Engineer: The starting design is a 125-residue nanobody against a DUF3293 domain-containing protein from an Actinomycetes bacterium.

Target: MQPEEISAELLAMYGETVVEIFLDGETLSYQELHAIWKCDFYMITAANPYSQLLTDEENKARNQSLHVELSNISELILPAIGRDQSSDWSEHGWVLPSRDPSPLIDLARKFQQNAIFKFSEGGKQVISCL

Starting binder: QVQLQESGGGLVQAGGSLRLSCAASGHTKSIAYVGWFRQAPGKEREFVGAIVTKPGYTSYADSVKDRFTISRDNAKNTVYLEMNNLKPEDTAVYYCAATRSSGADVRDPNDFEYWGQGTQVTVSS

Predicted structure:
Amino acid sequence: MQPEEISAELLAMYGETVVEIFLDGETLSYQELHAIWKCDFYMITAANPYSQLLTDEENKARNQSLHVELSNISELILPAIGRDQSSDWSEHGWVLPSRDPSPLIDLARKFQQNAIFKFSEGGKQVISCL
Amino acid sequence: QVQLQESGGGLVQAGGSLRLSCAASGHTKSIAYVGWFRQAPGKEREFVGAIVTKPGYTSYADSVKDRFTISRDNAKNTVYLEMNNLKPEDTAVYYCAATRSSGADVRDPNDFEYWGQGTQVTVSS
């Protein structure tokens, strides 16, 4: 059911993931968004629960359900895509500001996700939700 | 220009185990998914399971879930299908397939560009 830990291969992939954030028709890096928001923010997805590959339609429905839940936490939610740099792999998700990752970790667990990303002035951090 | 070769098929008693290999050669770096399909006589080719090349996520048909496991050996460009608790209904020719398309539906054999020749698995009762 729930994995005991994130595999070394998956952790390496998370570290190499580039996040594209969509704001007002523009594609931003997390550095560019940080310059605008000037606060910590997070990326969270509902796609591919516990590393099980789902169809695009299934993942879209899951991400729509996640968005409803995130709306209770923030009015500021941007669509985002996490992309692997060495392949065409990508996953859709959401970016939102937060002072506290705990509600996001709880939601990630509800949607059976291994991790979320935190973005701060110091860069991207992978936060285990397992 | 990818070539796939299955191996490891054979005859096994019900309840037994077997590991199939799919060795890939050629321009393998562009492969997004590797899938396993099977075809019994008189039936259509059916999805068994798949793995995304990176980050290694897997998907399985309900009929084989919890009995079959797909893994990859990065050093050998080889994908494996470990089959446990085999049943007579698992008897089929097993094919590995690959596609470059990250948008492919891995359950649909028509979305796969490259196919191996197949290896026979026969499960006796």
């Amino acid at each position: 059911m729930q994995p005991e830990e994130i595999s070394a291969e998956l952790l390496a992939m998370y570290g190499e993931t580039v996040v594209e954030i969509f704001l007002d028709g523009e594609t931003l890096s997390y550095q560019e968004l940080h310059a605008i928001w000037k606060c910590d923010f997070y990326m969270i997805t509902a796609a591919n629960p516990y590393s099980q590959l789902l169809t695009d339609e299934e993942n879209k429905a899951r991400n729509q359900s996640l968005h409803v839940e995130l709306s209770n936490i923030s009015e500021l939610i941007l669509p985002a895509i996490g992309r692997d740099q060495s392949s065409d792999w990508s996953e859709h998700g959401w970016v939102l500001p937060s002072r506290d990752p705990s509600p996001l970790i709880d939601l990630a667990r509800k949607f059976q996700q291994n991790a979320i990303f935190k973005f701060s002035e110091g860069g991207k951090q992978v936060i285990s939700c397992l | 220009q990818v070539q796939l070769q299955e191996s490891g098929g054979g005859l096994v008693q019900a309840g037994g185990s077997l590991r199939l290999s799919c060795a890939a050669s050629g321009h393998t770096k562009s492969i997004a998914y590797v899938g396993w399909f099977r075809q019994a006589p008189g039936k259509e080719r059916e999805f068994v399971g798949a793995i995304v090349t990176k980050p290694g996520y897997t998907s399985y048909a309900d009929s084989v879930k919890d009995r079959f496991t797909i893994s990859r050996d990065n050093a050998k460009n080889t994908v494996y299908l470990e089959m446990n608790n085999l049943k007579p209904e698992d008897t089929a020719v097993y094919y590995c397939a690959a596609t470059r398309s990250s948008g492919a539906d891995v359950r649909d054999p028509n979305d796969f560009e490259y196919w191996g020749q197949g290896t026979q698995v026969t499960v006796s009762s």

Numbering runs sequentially along each chain, with no antibody scheme. How does the binder sit?

Analyst: Mostly on its CDR2. There, Val52, Pro55 and Tyr57 gather around the target's Trp89, Lys54 pairs with its Glu16 and Asp84, and Thr58 makes backbone hydrogen bonds to its Ser51 and Leu53. The binder's Tyr33, Tyr57, Ser59 and Val106 rest against that leucine. All structures and outcomes here come from comparing computer predictions, not from measurement.

Engineer: Take Y57W/T58I/S102T/D105G. Tyr57 lies against the target's Asn48, Ser51, Leu53 and Trp89, Thr58 makes those backbone bonds, and Ser102 and Asp105 graze its Asp88 and Thr55. How well does this variant bind?

Analyst: Probably less well than before, by prediction, so the starting design remains the incumbent, the best so far. The model cannot place the variant reliably. Larger side chains may crowd CDR2, but four simultaneous mutations leave the cause open.

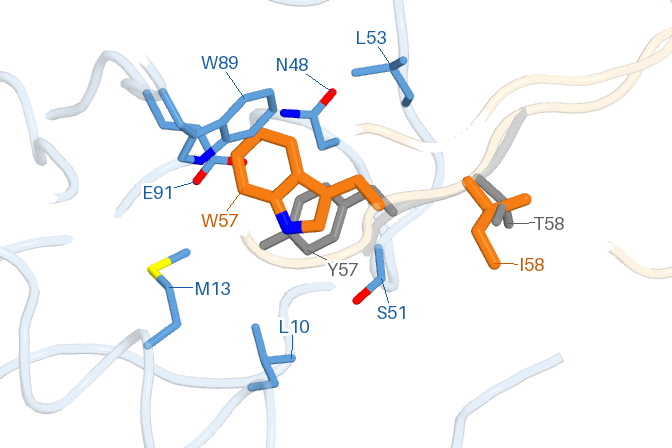
Y57W/T58I overlaid on the earlier pose near the target's Leu53 and Trp89, with old side chains gray, new ones orange and target residues blue. Here and below, any dashes link polar atoms that lie close in one sampled model; the discussion ignores those that don't recur across predictions.

Engineer: D105Y replaces the CDR3 aspartate that grazes the target's Thr55. Briefly, its effect on binding?

Analyst: It is predicted to impair it, and is dropped. No dependable pose emerges. So light a contact hardly explains that; perhaps the aspartate helps shape its own loop.

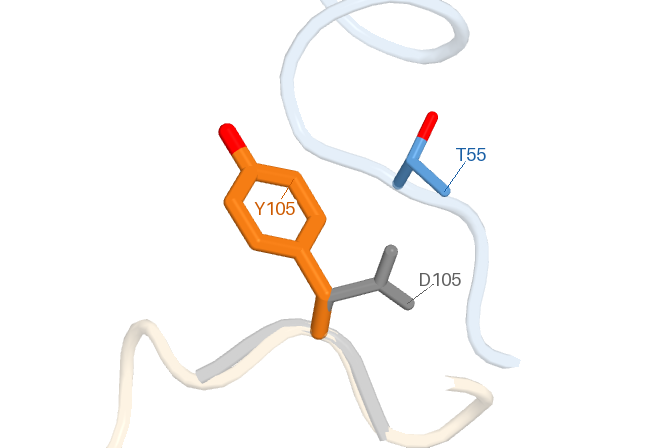
D105Y overlaid on the earlier pose beside the target's Thr55.

Engineer: How would you describe the impact of T58W, at the residue whose backbone bonds to the target's Ser51 and Leu53?

Analyst: Negative, most likely: predicted binding falls, and the incumbent stays. The docking becomes uncertain. Backbone pairing needs two chains closely aligned, which a bulky indole may disturb.

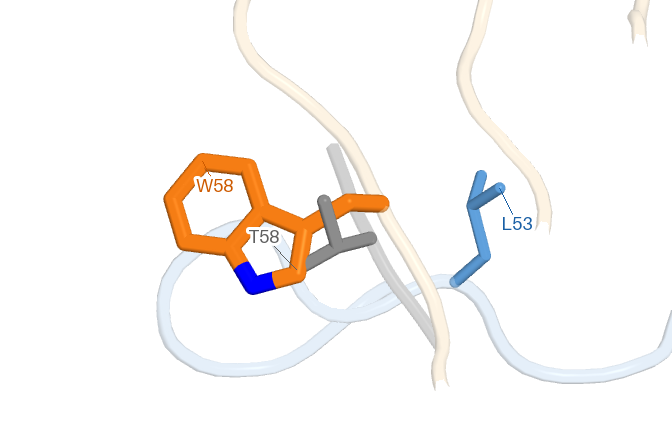
T58W beside the target's Leu53.

Engineer: Pro55 sits against the target's Met13 and Trp89. Does P55M make the binder less effective?

Analyst: No, more effective in the prediction, and this becomes the incumbent. Met55 touches the same two residues, although the binder's Lys54 loses its salt bridges to Glu16 and Asp84. A longer, flexible, nonpolar side chain plausibly fills this greasy patch better than proline's compact ring.

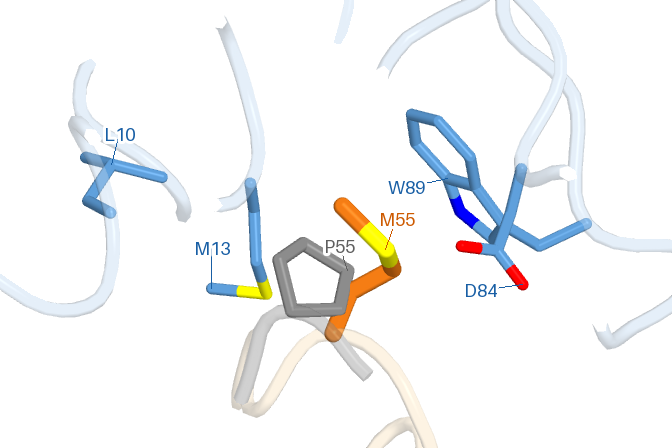
P55M among the target's Leu10, Met13, Asp84 and Trp89.

Engineer: In this incumbent, Ser102 hydrogen-bonds to the target's Asp88. Is the S102G variant a weaker or stronger partner?

Analyst: Much stronger, the prediction says, so it takes over. Gly102 bonds to Asp88 through its backbone. The binder's Tyr33 gains packing and a hydrogen bond with the target's Trp89, and its Lys29 a backbone bond to Ser86. Its Lys54 loses a hydrogen bond to Ser86, and its Arg107 a salt bridge to Glu58. Removing the side chain may let CDR3 settle closer, bringing CDR1 along.

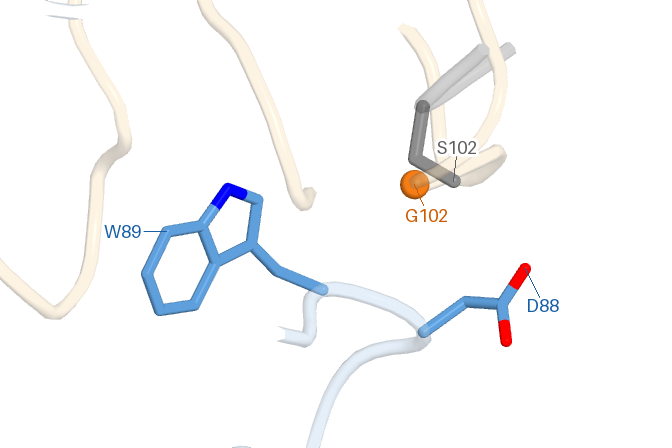
S102G near the target's Asp88 and Trp89.

Engineer: Now A32T/K54R/S59K/G102R. Ala32 brushes the target's Ser87 and Trp89. Lys54, against Met13, is again paired with Glu16 and Asp84. Ser59 rests on Leu53, and Gly102 bonds to Asp88. Is binding up, down or flat?

Analyst: Sharply down, as computed, and none of these is kept. Arg54 retains both salt bridges and Arg102 finds one with the target's Asp56. But the backbone bond to Asp88 goes, Lys59 hardly reaches Leu53, and the binder's Tyr33 loses its hydrogen bond to Trp89. Added charge apparently cannot replace close fit, though no single mutation can be blamed.

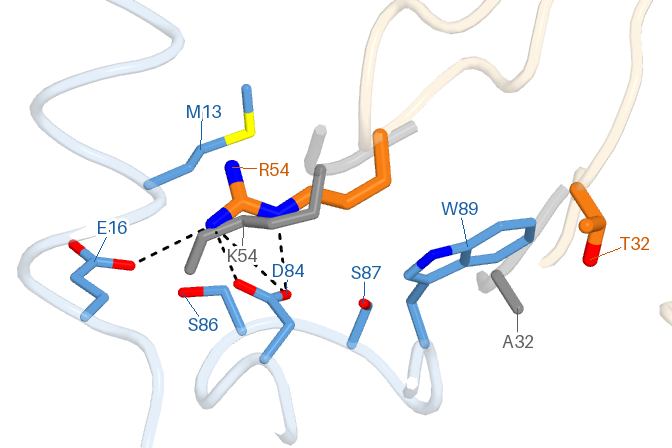
K54R and A32T near the target's Met13, Glu16, Asp84 and Trp89.

Engineer: In S30N/A32V/S59T/D111E, Ser30 skims the target's Ser86 and Ser87, Ala32 its Ser87 and Trp89, Ser59 lies on Leu53, and Asp111 has no lasting contact. How well does this one bind?

Analyst: Probably better than before, by prediction, and all four mutations enter the incumbent. Val32 now packs against the target's Asp88 and Trp89, while the other three touch what their predecessors did. The binder's Lys54 regains Ser86 but loses Glu16, and the hydrogen bonds from Lys29 and Tyr33 disappear. Valine's extra methyls may fill a gap beside the tryptophan, but the credit belongs to the set.

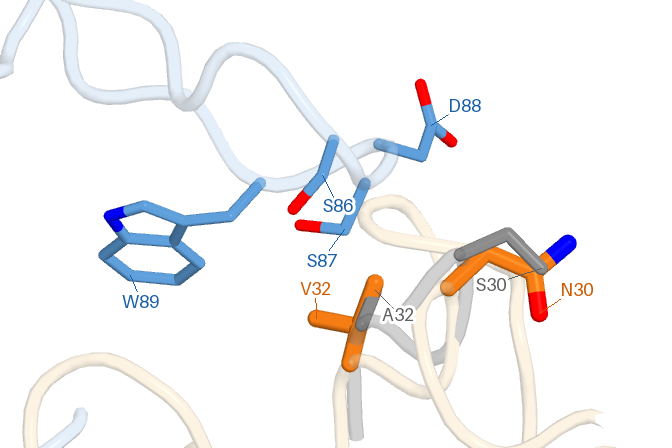
A32V and S30N by the target's Ser86, Ser87, Asp88 and Trp89.

Engineer: Next is V52S/K54S/T59S/G102S. Val52 touches the target's Leu53 and Trp89, Lys54 its Met13, Asp84 and Ser86, Thr59 its Leu53, and Gly102 its Asp88. What does that do to binding?

Analyst: It impairs it severely in the model, so the incumbent holds. Ser52 loses Leu53, Ser59 scarcely reaches it, Ser54 forms no salt bridge, and Ser102 touches Asp88 without the backbone bond. The binder's Arg107 recovers its pairing with Glu58, but the combined losses presumably outweigh that.

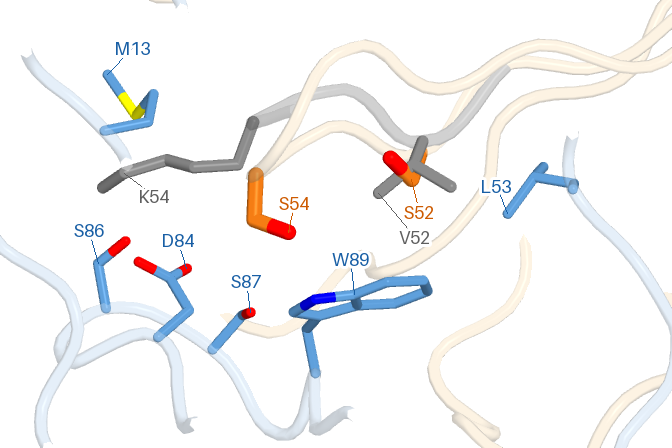
K54S and V52S near the target's Met13, Leu53, Asp84 and Trp89.

Engineer: What is the impact of V32Q/Y33D/K54E/Y57V? Val32, Tyr33 and Tyr57 all press on the target's Trp89, both tyrosines meet its Leu53, and Lys54 pairs with its Asp84.

Analyst: Strongly negative, most likely, going by the prediction, and the variant is discarded. It has no trustworthy pose. Two aromatic rings vanish and new acids approach an already acidic surface; either could be enough.

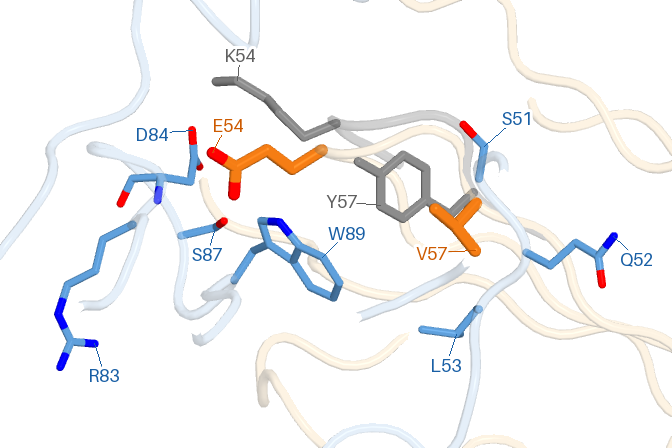
Y57V and K54E overlaid on the earlier pose near the target's Leu53, Asp84 and Trp89.

Engineer: T58G removes the side chain where the binder's backbone pairs with the target's Ser51 and Leu53. Is the binder less effective?

Analyst: Yes, less effective as modelled, so Thr58 stays. Gly58 keeps both backbone bonds, so contacts don't explain the drop. Threonine may hold the strand in an extended shape, where glycine is too floppy and tryptophan too large.

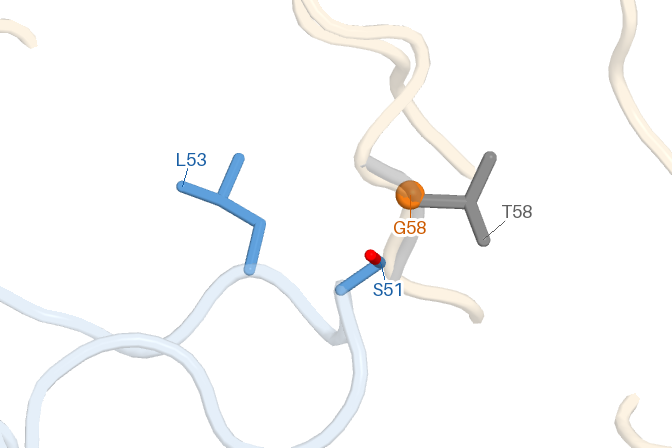
T58G next to the target's Ser51 and Leu53.

Engineer: Consider N30S/V52S/T59S/T99V. Asn30 skims the target's Ser86 and Ser87, Val52 meets Leu53 and Trp89, Thr59 meets Leu53, and Thr99 has no stable contact. Weaker or stronger?

Analyst: Weaker, it appears from the prediction, and the incumbent is unchanged. Ser30 and Val99 leave their contacts as they were. Ser52 loses Trp89, and both it and Ser59 only graze Leu53. Thinner nonpolar cover there is a plausible cause, though these mutations aren't separated.

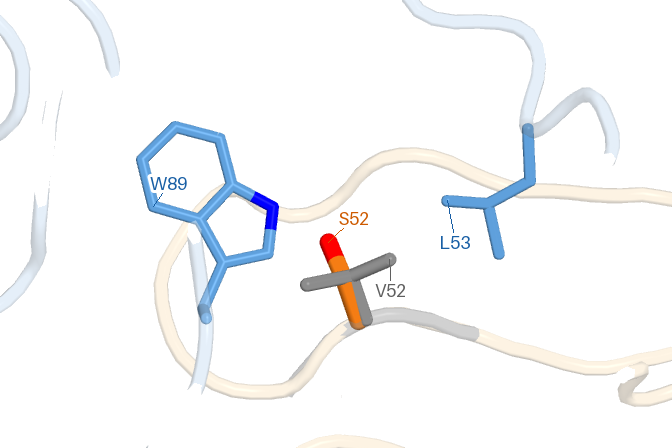
V52S near the target's Leu53 and Trp89.

Engineer: Met55 now touches the target's Tyr14 as well as Met13 and Trp89. Up, down or flat after M55P?

Analyst: Far down in the prediction, so methionine is retained. Proline keeps Met13 and Trp89 but misses Tyr14, and the binder's Lys54 trades its Ser86 bond for the Glu16 salt bridge. This agrees with the forward swap: reaching into the nonpolar patch seems worth more than that extra charge pair.

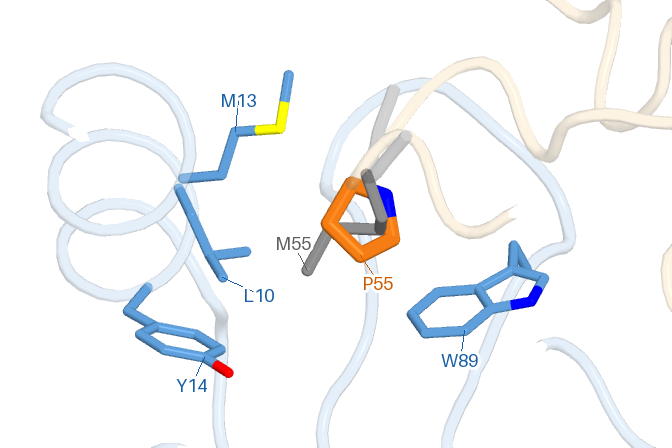
M55P among the target's Leu10, Met13, Tyr14 and Trp89.

Engineer: Lys54 lies along the target's Met13, forms a salt bridge with Asp84 and hydrogen-bonds to Ser86. How well does the binder do after K54Y?

Analyst: Much less well than before, the model suggests, and lysine stays. Tyr54 packs against Met13, Asp84 and Trp89 and hydrogen-bonds to the target's Thr17 and Met13 backbone. Yet the salt bridge and Ser86 bond are gone. This spot probably suits a slender, positively charged chain, whatever else a ring can touch.

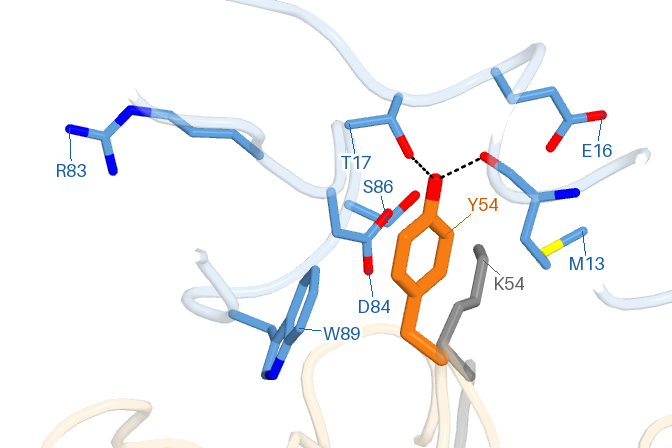
K54Y near the target's Met13, Thr17, Asp84, Ser86 and Trp89.

Engineer: Tyr57 spans the target's Asn48, Ser51, Leu53 and Trp89. In short, Y57I and binding?

Analyst: The prediction has it badly impaired, so tyrosine remains. Ile57 keeps the first three and adds the target's Gln52, while the binder's Met55 picks up Leu10, but position 57 no longer reaches Trp89. Being hydrophobic seems insufficient without the ring's length and flat face.

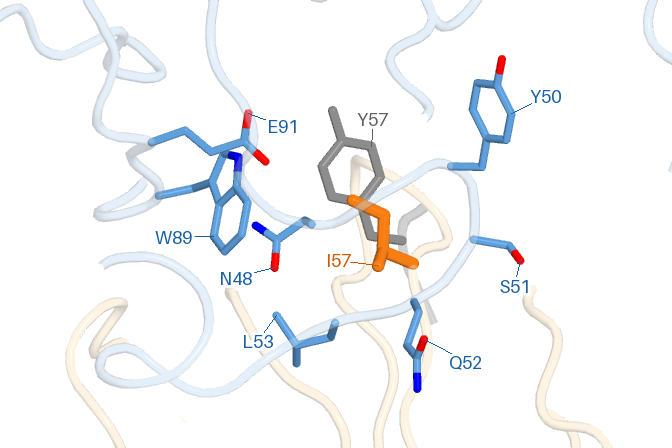
Y57I among the target's Asn48, Ser51, Gln52, Leu53 and Trp89.

Engineer: How would you describe the impact of E111S, at a CDR3 glutamate with no persistent target contact?

Analyst: Most likely negligible for predicted binding, and the incumbent keeps Glu111. Serine stays clear of the target too. That suggests D111E contributed little to the earlier gain.

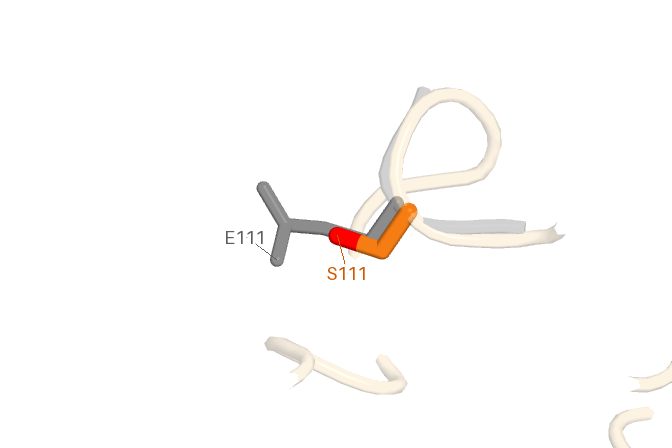
E111S, with no target residue near enough to draw.

Engineer: Then V52S/K54T/Y57V/R100H. Val52 and Tyr57 both contact the target's Leu53 and Trp89, Lys54 pairs with Asp84, and Arg100 brushes Asp88. Does this make the binder less effective?

Analyst: Yes, far less by prediction, and it is set aside. The model finds no convincing placement. Three CDR2 contact residues are cut back together, and the single swaps at 54 and 57 make those positions likely contributors.

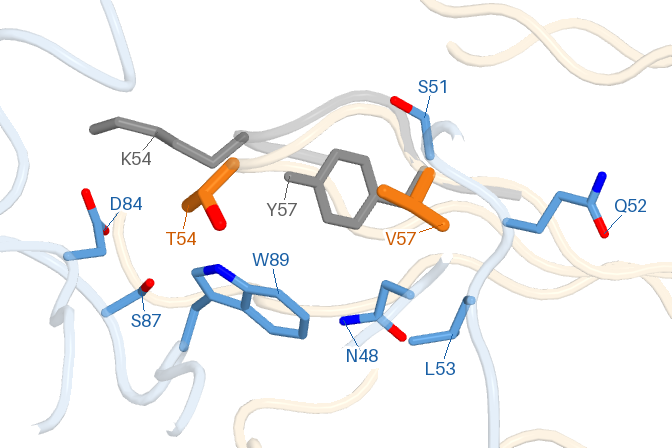
Y57V and K54T overlaid on the earlier pose near the target's Leu53, Asp84 and Trp89.

Engineer: Tyr33 in CDR1 leans on the target's Leu53 and Trp89. Is Y33M a weaker or stronger partner?

Analyst: Much weaker, it appears in the model, so Tyr33 is kept. This mutation alone leaves the pose unresolved. A rigid ring may brace both target residues in a way flexible methionine cannot.

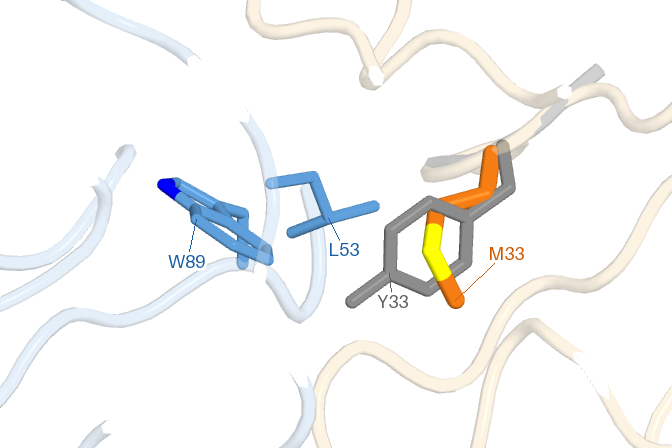
Y33M by the target's Leu53 and Trp89.

Engineer: Lys29 only skirts the target's Ser86 and Ser87. Up, down or flat after K29R?

Analyst: Flat, as computed, and the incumbent stands. Arginine skirts the same serines, as one might expect of a charge-preserving swap at the rim.

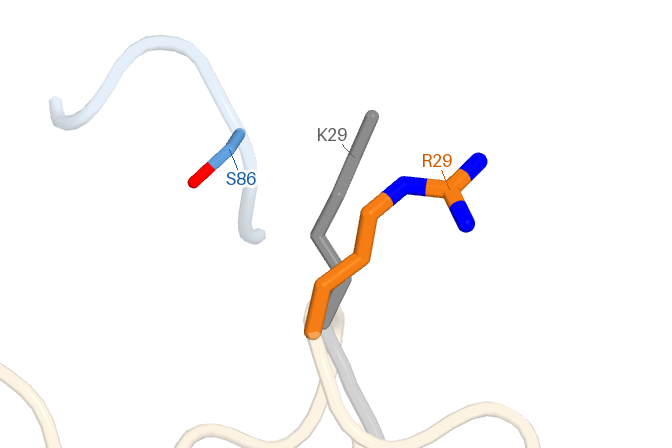
K29R near the target's Ser86.

Engineer: Which design comes out best overall?

Analyst: The one carrying S30N/A32V/P55M/S59T/S102G/D111E. It is predicted to bind far better than the start, with a confidently modelled interface.

Final binder: QVQLQESGGGLVQAGGSLRLSCAASGHTKNIVYVGWFRQAPGKEREFVGAIVTKMGYTTYADSVKDRFTISRDNAKNTVYLEMNNLKPEDTAVYYCAATRSGGADVRDPNEFEYWGQGTQVTVSS

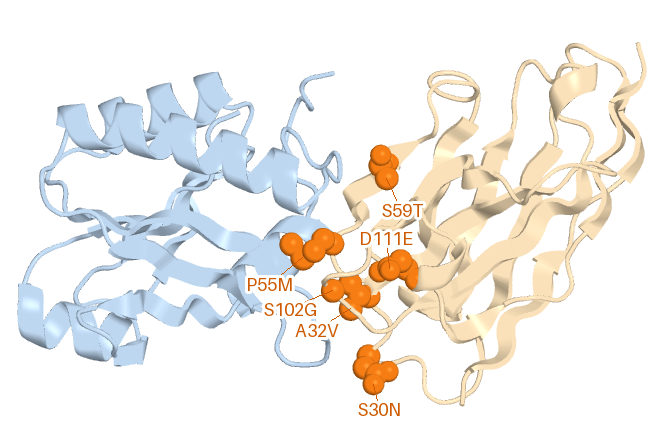
The whole final complex, target pale blue and binder pale orange, with side chains that differ from the start as orange spheres.

Engineer: So what does this target want from a binder?

Analyst: The predictions favor close packing around its Trp89 and Leu53. On the binder, that means tyrosines at 33 and 57 and a long nonpolar methionine at 55, reaching the target's Met13 and Tyr14. Valines at 32 and 52 and threonine at 59 complete the packing, though their evidence comes only from combined mutations.

Around that core, they favor Lys54 facing the target's Asp84, Thr58 for backbone pairing with its Ser51 and Leu53, and Gly102 offering a backbone bond to its Asp88. The binder's Val106 also touches Leu53, and its framework Arg72 and Asn74 engage Glu9, but these go untested. Binder positions 29 and 111 tolerate the swaps tried.

The predictions argue against giving up either tyrosine ring or the lysine's charge, against proline at 55, against very large or absent side chains at 58, and against tyrosine at 105. New contacts elsewhere do not appear to make up for a poorer fit at the core.